# Fitting a minibinder to chromosomal protein MC1

The target was MC1, a small DNA-binding chromosomal protein of archaea. The site took in a strand running from Val82 to Lys89, a basic stretch from Arg26 to Lys38, and a largely nonpolar patch between Val63 and Lys76.

Target sequence: MATASGKKNFVLLKGNNDTPHVFSSRQPRGAALKAANKGHTNIRLRERGTNRVHVFTGKRERVSLPNNAPSWLAGKNNDGKVWKAVVSKKGVERL

The binder had 91 residues, with an acidic first helix followed by a sheet whose first strand paired with the target's.

Starting sequence: EEEEELDEMALDLLEDALDEFDDDEETKEFELYEIENSEDKTILFLLIYTKDGGMKQFLFVADYEKNKYEVVITTYENGELKYTEEYEYYQ

Co-folded model of the target and the binder:
């Protein structure tokens, strides 16, 4: 299924089985970022209608602002902590 | 109380900027910091690490009251800041 912006639907897998979680994005990395932001850590994404599985790891945690952030951002944060999502690309597999 | 998950629209804006300025082939890891996520404004700070040790920083500011979106891109090579680019969009 294509969207107006060329987005694709990526189904989150558990093992090799579809889950109900579907992430819309133009590229697997965008879908992985959405999945990580939802707290998923073992991110296996299959583009609907294909057998290719894009594999990432994800993490979401509450941390202090990074030291290399622009200094003016320090005033935007009310409690000194922000949500951080980390995504690492692992590879591509076929089902 | 804690902040909720990031809005889907804000993630879409981030992906649009990434698609314009970065080639996924060299990317190894992303770190996304949600600085602010309110009804009025979303501020995201994204770090992209490449396999050769390069790094890019993306600062996204969406102002929903002004329908204005800003992207500031800072490129580092070998740990040194090389240049900064700034883009502004309106809906």
């Amino acid at each position: 299924m294509a969207t107006a912006s060329g987005k694709k639907n990526f189904v989150l897998l558990k093992g090799n089985n579809d889950t109900p979680h579907v992430f819309s994005s133009r590229q697997p990395r965008g879908a992985a970022l959405k999945a990580a932001n939802k707290g998923h850590t073992n991110i296996r994404l299959r583009e609907r209608g294909t057998n290719r599985v894009h594999v990432f790891t994800g993490k979401r945690e509450r941390v202090s602002l990074p030291n290399n952030a622009p200094s003016w951002l320090a005033g935007k944060n009310n409690d000194g902590k922000v949500w951080k999502a980390v995504v690492s690309k692992k590879g591509v597999e076929r089902l | 109380e804690e902040e909720e998950e990031l809005d889907e629209m804000a993630l879409d804006l981030l992906e649009d900027a990434l698609d314009e300025f970065d080639d996924d082939e060299e990317t190894k890891e992303f770190e996304l910091y949600e600085i602010e996520n309110s009804e009025d404004k979303t501020i995201l700070f994204l770090l992209i690490y490449t396999k050769d040790g390069g790094m890019k920083q993306f600062l996204f500011v969406a102002d929903y009251e002004k329908n204005k979106y800003e992207v500031v891109i800072t490129t580092y090579e070998n740990g040194e800041l090389k240049y900064t680019e700034e883009y502004e969009y309106y809906q």

Nothing here was measured: the structures and the effects on binding were all computed. Each mutant was made from the best design so far, the template, and compared with it. Swapped residues always belong to the binder, and the partners they touch to the target.

## 1. D12Y/E15Y

In the binder's helix, Asp12 formed a salt bridge with Lys7, and Glu15 hydrogen-bonded to Ser25 and the Arg26 backbone. With both swapped for tyrosine, predicted binding deteriorated. Tyr12 moved to Arg26, and Tyr15 lay against Gly30 and Leu33. The new packing apparently did not repay the loss of two acids facing a basic surface.

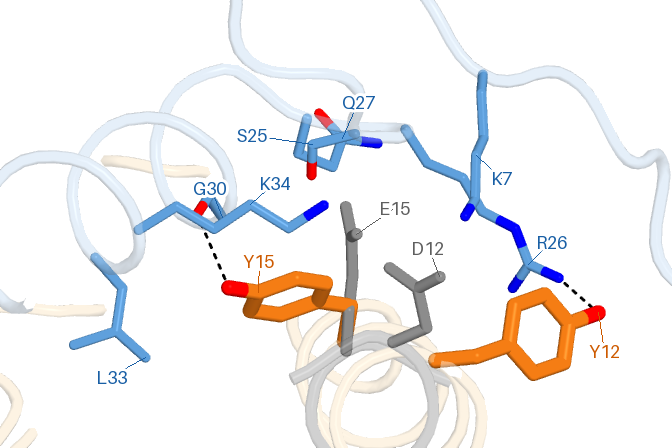
E15Y and D12Y near the target's Lys7, Ser25, Arg26, Gly30 and Leu33, with old side chains gray, new ones orange and target residues blue. Only one of the repeated predictions is pictured each time, with dashes for its possible hydrogen bonds; some don't hold up in repeat predictions, and the text doesn't count them.

## 2. E5S/F30Y

Glu5, in a loop, grazed Lys38. Phe30, on the first strand, packed against Arg29 and Val87 and shared backbone hydrogen bonds with the latter. With these swaps, predicted affinity rose greatly, and the mutant became the template.

Ser5 had no lasting partner, while Tyr30 kept the Arg29 packing and the strand pairing. The binder's Glu4 and Glu15 gained salt bridges to Lys38 and Arg29. A better seating of the acidic segment may explain the gain, though neither swap was tested alone.

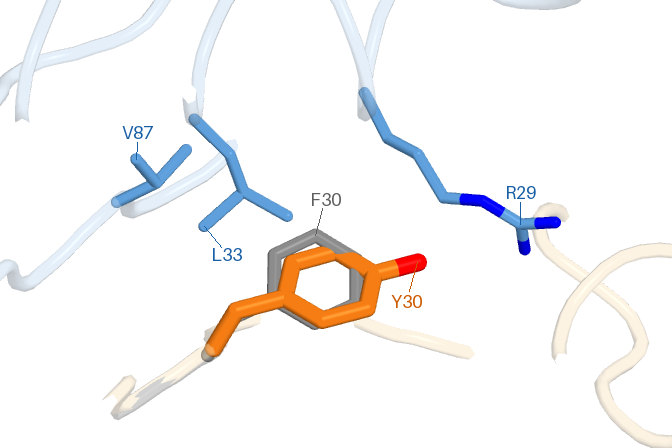
F30Y beside the target's Arg29, Leu33 and Val87.

## 3. L11F/T74R

Leu11, in the helix, rested on Lys34, and Thr74, on the fourth strand, made no steady contact. The mutant was probably indistinguishable from the template in predicted binding. Phe11 rested on the same lysine and Arg74 found no partner. The lysine's long hydrocarbon stem seemed to accept either a branched or an aromatic neighbor.

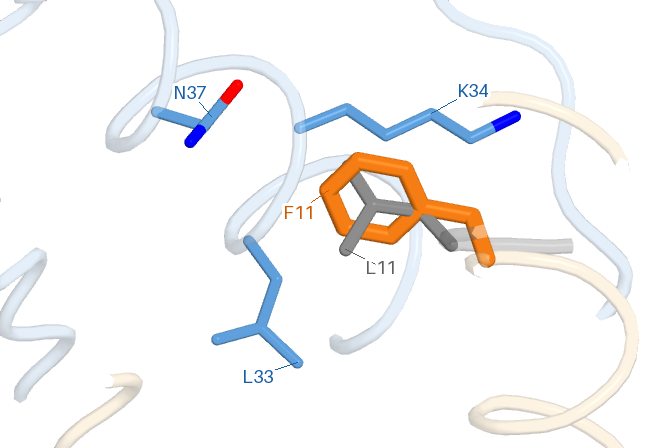
L11F with the target's Leu33, Lys34 and Asn37.

## 4. Y33W/E34D

On the first strand, Tyr33 sat among Val63, Pro66, Val82 and Lys84. Glu34 paired with the Trp83 backbone and formed a salt bridge to Arg60. The computed consequence for complex formation was a loss. Trp33 added Leu65, but the shorter Asp34 no longer reached Arg60, and the binder's Glu31 came away from Lys84. Either the bulkier ring or the shortened acid could have been responsible.

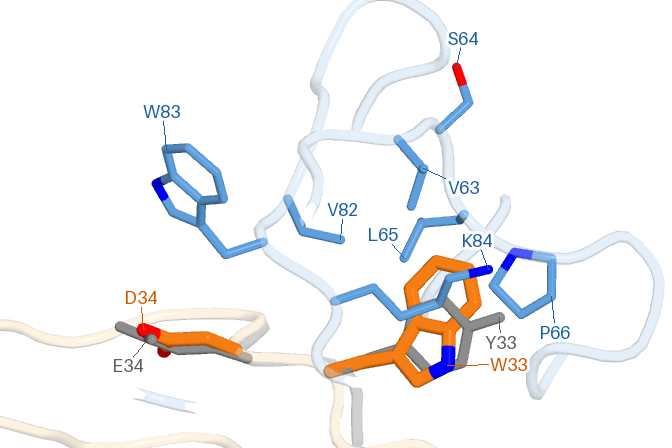
Y33W and E34D against the target's Val63, Leu65, Pro66, Val82, Trp83 and Lys84.

## 5. L32A/M55L

Leu32 paired with the Ala85 backbone and packed against Leu33 of the target's helix. Met55, on the third strand, only brushed Asn68. Modelled binding deteriorated sharply. Ala32 kept the backbone pairing but lost Leu33, whereas Leu55 behaved much like the methionine. The missing hydrophobic contact was the likelier cause.

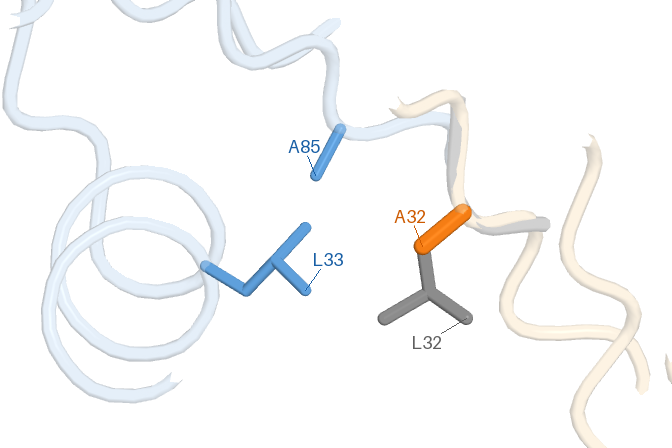
L32A next to the target's Leu33 and Ala85.

## 6. E15S/E25W/F45L

Glu15 formed a salt bridge with Arg29, and Glu25, in a loop, skimmed Lys89. Phe45, on the second strand, covered Pro66, Ala69, Pro70 and Leu73. Predicted affinity fell steeply. Ser15 bonded to the Gly30 backbone instead, Trp25 found no partner, and Leu45 reached only Pro66 and Ala69. The binder's Asp24 also let go of Lys89. Charge pairing and nonpolar cover were lost together, and both may have mattered.

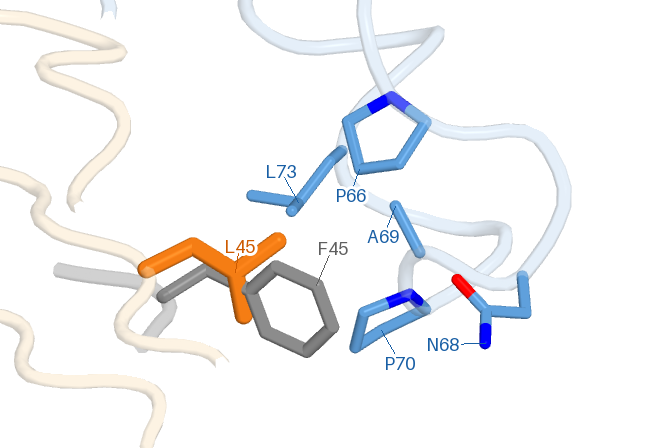
F45L over the target's Pro66, Ala69, Pro70 and Leu73.

## 7. D7H/L18D/Q57F

Asp7, just before the helix, and Gln57, on the third strand, lightly touched Asn37 and Asn68, respectively. Leu18, in the helix, packed on Arg29. This mutant was predicted to be far looser than the template. It could not be placed reliably on the target, so there were no new contacts to explain the result.

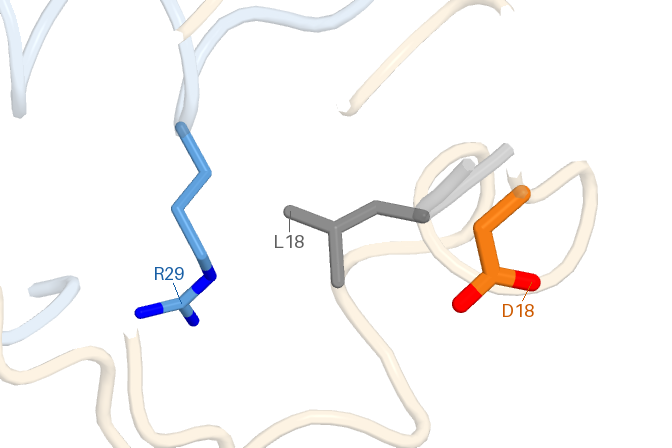
L18D with the target's Arg29.

## 8. E8K/L18W/I43Y

Glu8, in the helix, lay at the fringe of Lys34 and Lys38, and Leu18 rested on Arg29. Ile43, on the second strand, grazed Leu73 and Lys76. The predicted effect on the complex was a loss. Trp18 stayed on Arg29 and Tyr43 packed on Trp72, Leu73 and Lys76, but Lys8 had no partner, and the binder's Glu4 and Glu15 lost their salt bridges. A positive charge near two target lysines may have outweighed the added packing.

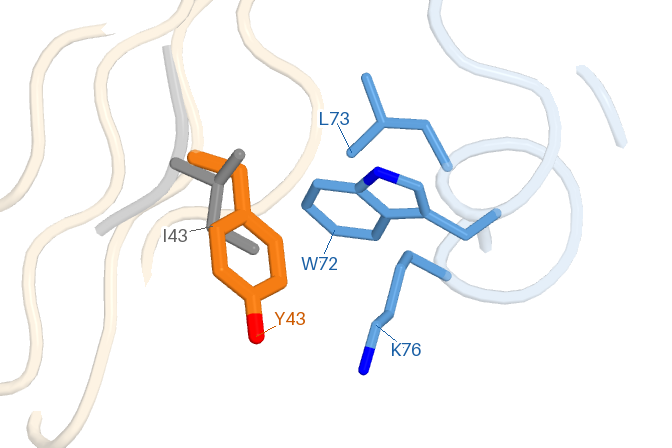
I43Y facing the target's Trp72, Leu73 and Lys76.

## 9. K28S/E31S

On the first strand, Lys28 paired with the Lys89 backbone, while Glu31 packed on Lys84 and Val86 and formed a salt bridge with that lysine. Predicted binding was essentially unchanged, and the template stayed. Ser28 preserved the pairing, which needs no particular side chain. Ser31 made only glancing contacts, suggesting that the Lys84 salt bridge was dispensable.

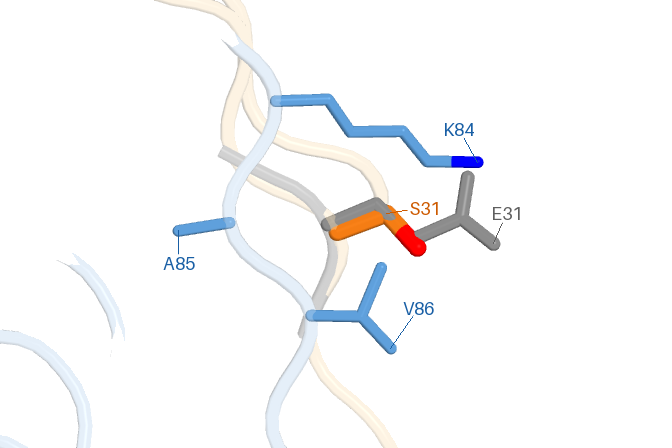
E31S opposite the target's Lys84, Ala85 and Val86.

## 10. E4R/L11M/E31L

Glu4, near the N-terminus, formed a salt bridge with Lys38, Leu11 rested on Lys34, and Glu31 engaged Lys84 and Val86. Computed affinity fell. Met11 and Leu31 kept their packing partners, but Arg4 lost Lys38, and the binder's Leu32 and Phe45 slipped off Leu33 and Leu73. Since position 31 had already tolerated losing its charge, the reversal at position 4 was a plausible culprit.

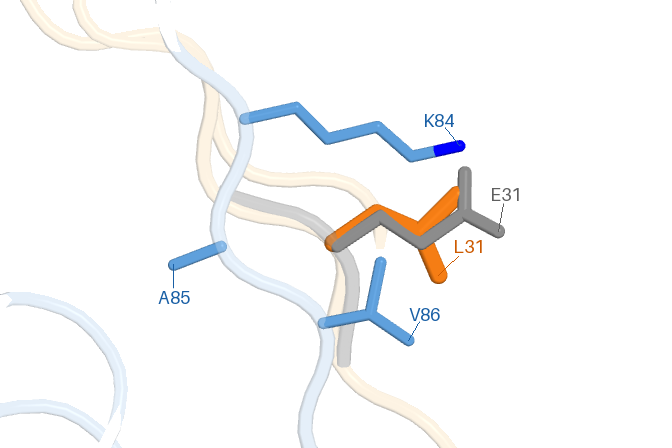
E31L alongside the target's Lys84, Ala85 and Val86.

## 11. L59I/T74R/E77K

Leu59, on the third strand, packed on Trp72 and Leu73. Thr74 and Glu77, on the fourth, had no steady partners. The mutant was predicted to be tighter and became the template.

Ile59 added Pro70, Arg74 also packed on that proline, and Lys77 stayed clear. The binder's Tyr30 gained a hydrogen bond to Arg29. Fuller cover of Pro70 may have helped, though T74R had brought no gain alongside L11F and probably depended on its context.

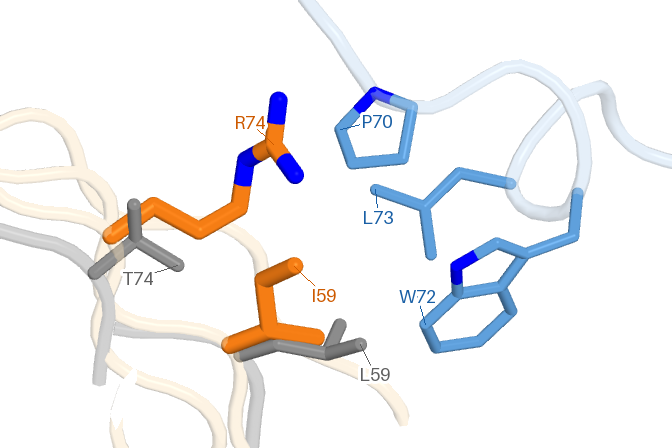
L59I and T74R around the target's Pro70, Trp72 and Leu73.

## 12. D24V/E31R/L32M

Asp24, in the loop before the first strand, touched Arg29 and made a backbone hydrogen bond to Lys89. Glu31 engaged Lys84 and Val86, and Leu32 packed on Leu33. Predicted binding deteriorated badly. Val24 lost both partners, Arg31 kept the packing without the salt bridge, and Met32 shifted to Asn37. The binder's Thr27 and Lys28 also lost their backbone bonds to Lys89, suggesting that this end of the strand pairing had frayed.

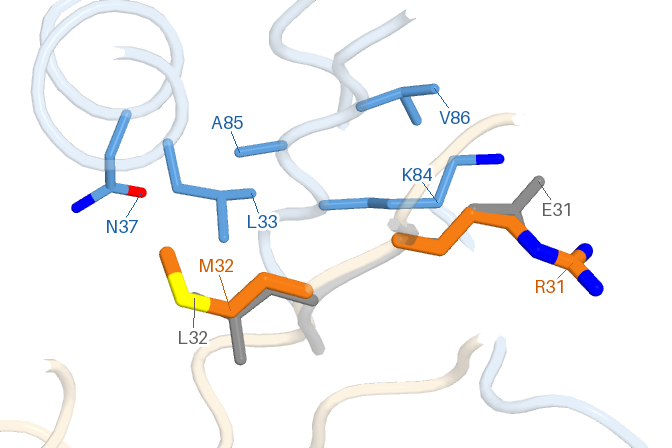
L32M and E31R with the target's Leu33, Asn37, Lys84, Ala85 and Val86.

## 13. E15Y/D19T

In this template Glu15 only skimmed the stretch from Ser25 to Gly30. Asp19, a helical turn later, formed a salt bridge with Arg26 and a hydrogen bond with Gln27. Modelled affinity dropped a long way. Tyr15 again lay on Gly30 and Leu33, while Thr19 held neither former partner firmly. As in the first mutant, aromatic packing seemed a poor exchange for two acids.

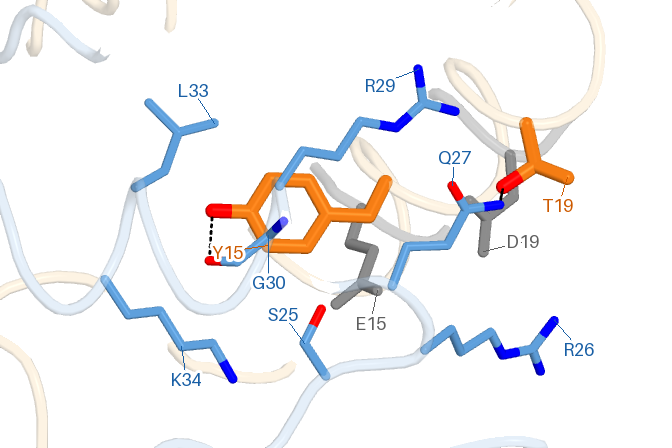
E15Y and D19T near the target's Arg26, Gln27, Arg29, Gly30 and Leu33.

## 14. L32F/I59Y

Leu32 packed on Leu33, and Ile59 spanned Pro70, Trp72 and Leu73. The mutant was predicted to be much looser than the template. Phe32 met Asn37 and Ala85 instead of Leu33, Tyr59 retained only Leu73, and the binder's Arg74 left Pro70. The rings probably fitted these spots less well than the branched chains had.

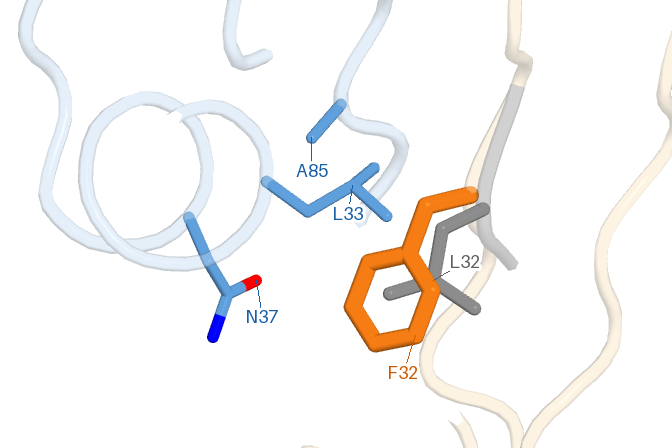
L32F among the target's Leu33, Asn37 and Ala85.

## 15. L32W/E34V/Q57W

Leu32 rested on Leu33, Glu34 now made only its backbone pairing with Trp83, and Gln57 hydrogen-bonded to the Asn68 backbone. The computed consequence was a large loss. Yet Trp32 touched Leu33, Asn37 and Ala85, Val34 packed on Trp83, and Trp57 added Pro70. The binder's Tyr30 lost its hydrogen bond to Arg29 and its Arg74 left Pro70, but the contacts did not explain so large a drop.

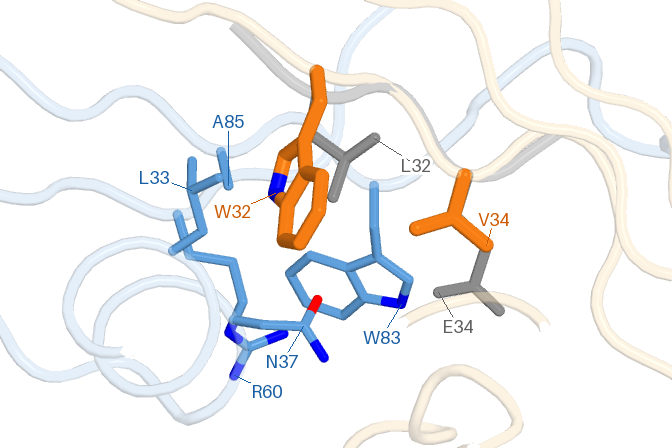
L32W and E34V with the target's Leu33, Asn37, Arg60, Trp83 and Ala85.

## 16. D16Y/D24K

Asp16, in the helix, had no steady partner here, while Asp24 touched Arg29 and made its backbone bond to Lys89. Predicted binding persisted about unchanged, so the template was kept. Tyr16 stayed clear of the target. Lys24 retained the backbone bond and hydrogen-bonded to Gln27. Unlike valine, it held on to Lys89, which may have mattered more than its charge.

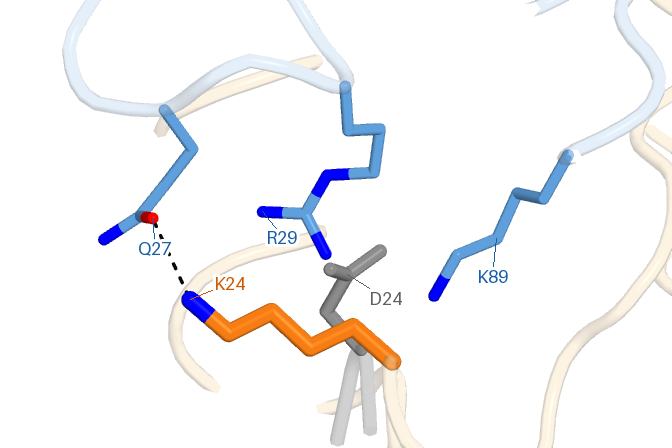
D24K beside the target's Gln27, Arg29 and Lys89.

## 17. D22N/L44I

Asp22, in the loop after the helix, formed a salt bridge with Arg29. Leu44, on the second strand, made no steady contact. Predicted affinity rose, and this mutant became the template. Asn22 merely grazed Arg29, Ile44 stayed off the target, and Leu73 of the target passed from the binder's Ile59 to its Ile35. These contacts offered no clear explanation, although isoleucine's preference for strands might have steadied the binder's sheet.

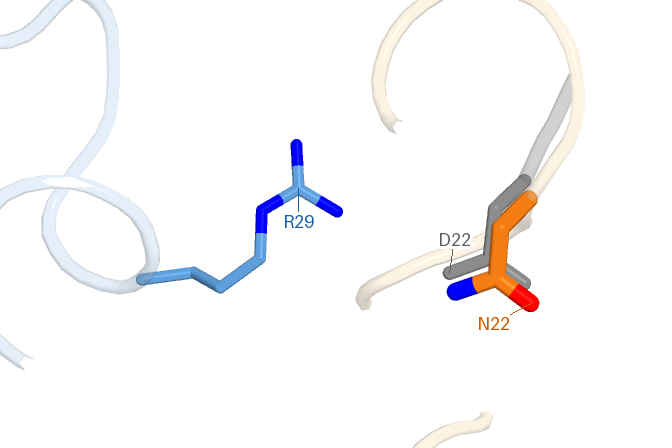
D22N near the target's Arg29.

## 18. Y33F/I43V

Tyr33 was surrounded by Val63, Leu65, Pro66, Val82 and Lys84, and Ile43 lightly touched Leu73 and Lys76. The prediction could scarcely tell this mutant from the template, which stayed. Both new residues kept the same partners, suggesting that the ring at position 33 mattered more than its hydroxyl and that position 43 was peripheral.

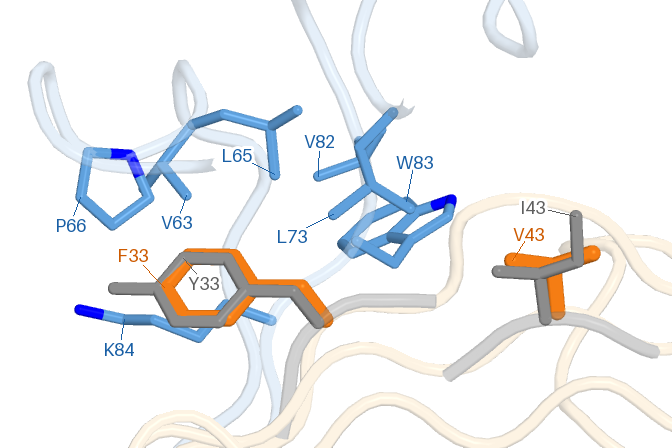
Y33F and I43V against the target's Val63, Leu65, Pro66, Leu73, Val82 and Lys84.

## 19. D19E/E31R/V61I

Asp19 held Arg26 and Gln27, Glu31 engaged Lys84 and Val86, and Val61, on the third strand, brushed Trp72. The predicted result for the complex was a heavy loss. Glu19 lay against Lys7 instead, Arg31 had only a backbone bond to Ala85, and Ile61 lost contact. The binder's Glu8 also left Lys34. The binder seemed to have shifted, perhaps because Arg31 was repelled by Lys84, or because the longer acid fitted poorly.

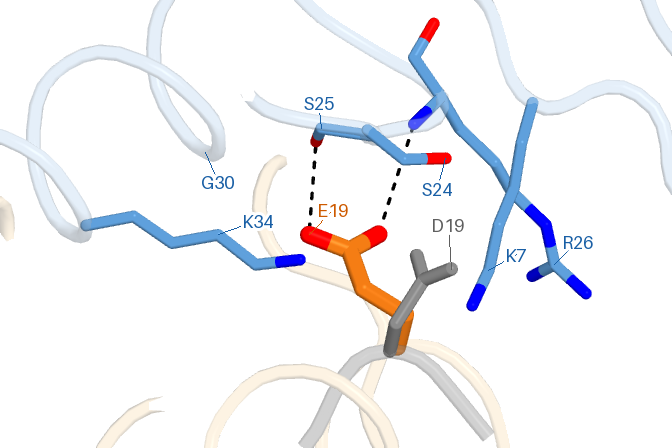
D19E, with the old binder laid onto the new pose, near the target's Lys7, Ser25, Arg26 and Lys34.

## What MC1 wants from a binder

The best design was mutant 17, carrying E5S/D22N/F30Y/L44I/L59I/T74R/E77K. It had a confidently modelled interface and was predicted to bind far better than the start.

Final sequence: EEEESLDEMALDLLEDALDEFNDDEETKEYELYEIENSEDKTIIFLLIYTKDGGMKQFIFVADYEKNKYEVVIRTYKNGELKYTEEYEYYQ

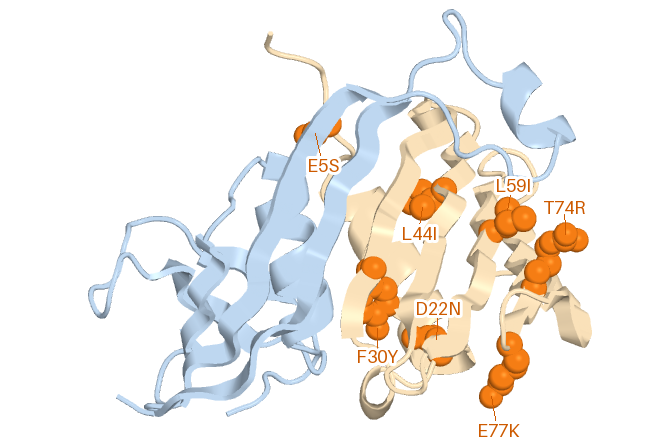
The final complex, with the target pale blue, the binder pale orange and side chains that differ from the start as orange spheres.

The predictions favored an intact backbone pairing between binder positions 28 to 34 and the target's strand from Trp83 to Lys89. Along it, they favored Tyr30 against the target's Arg29, tyrosine or phenylalanine at 33, and leucine at 32. Every mutant that replaced Leu32 fared far worse, although each carried other swaps.

On the binder's helix, they favored acids at 8, 12, 15 and 19, facing the target's Lys7, Arg26, Arg29 and Lys34, with nonpolar side chains at 11 and 18. Over the target's patch from Leu65 to Leu73, they favored the binder's Ile35, Phe45 and Ile59. Binder positions 16, 28 and 43 tolerated some change, and the acids at 22, 24 and 31 were not essential.

With the caution that swaps always came in groups, the predictions argued against positive charges at binder positions 4, 8 and 31, against trading the helix's interacting acids for aromatics, and against adding bulk merely to touch more of the target.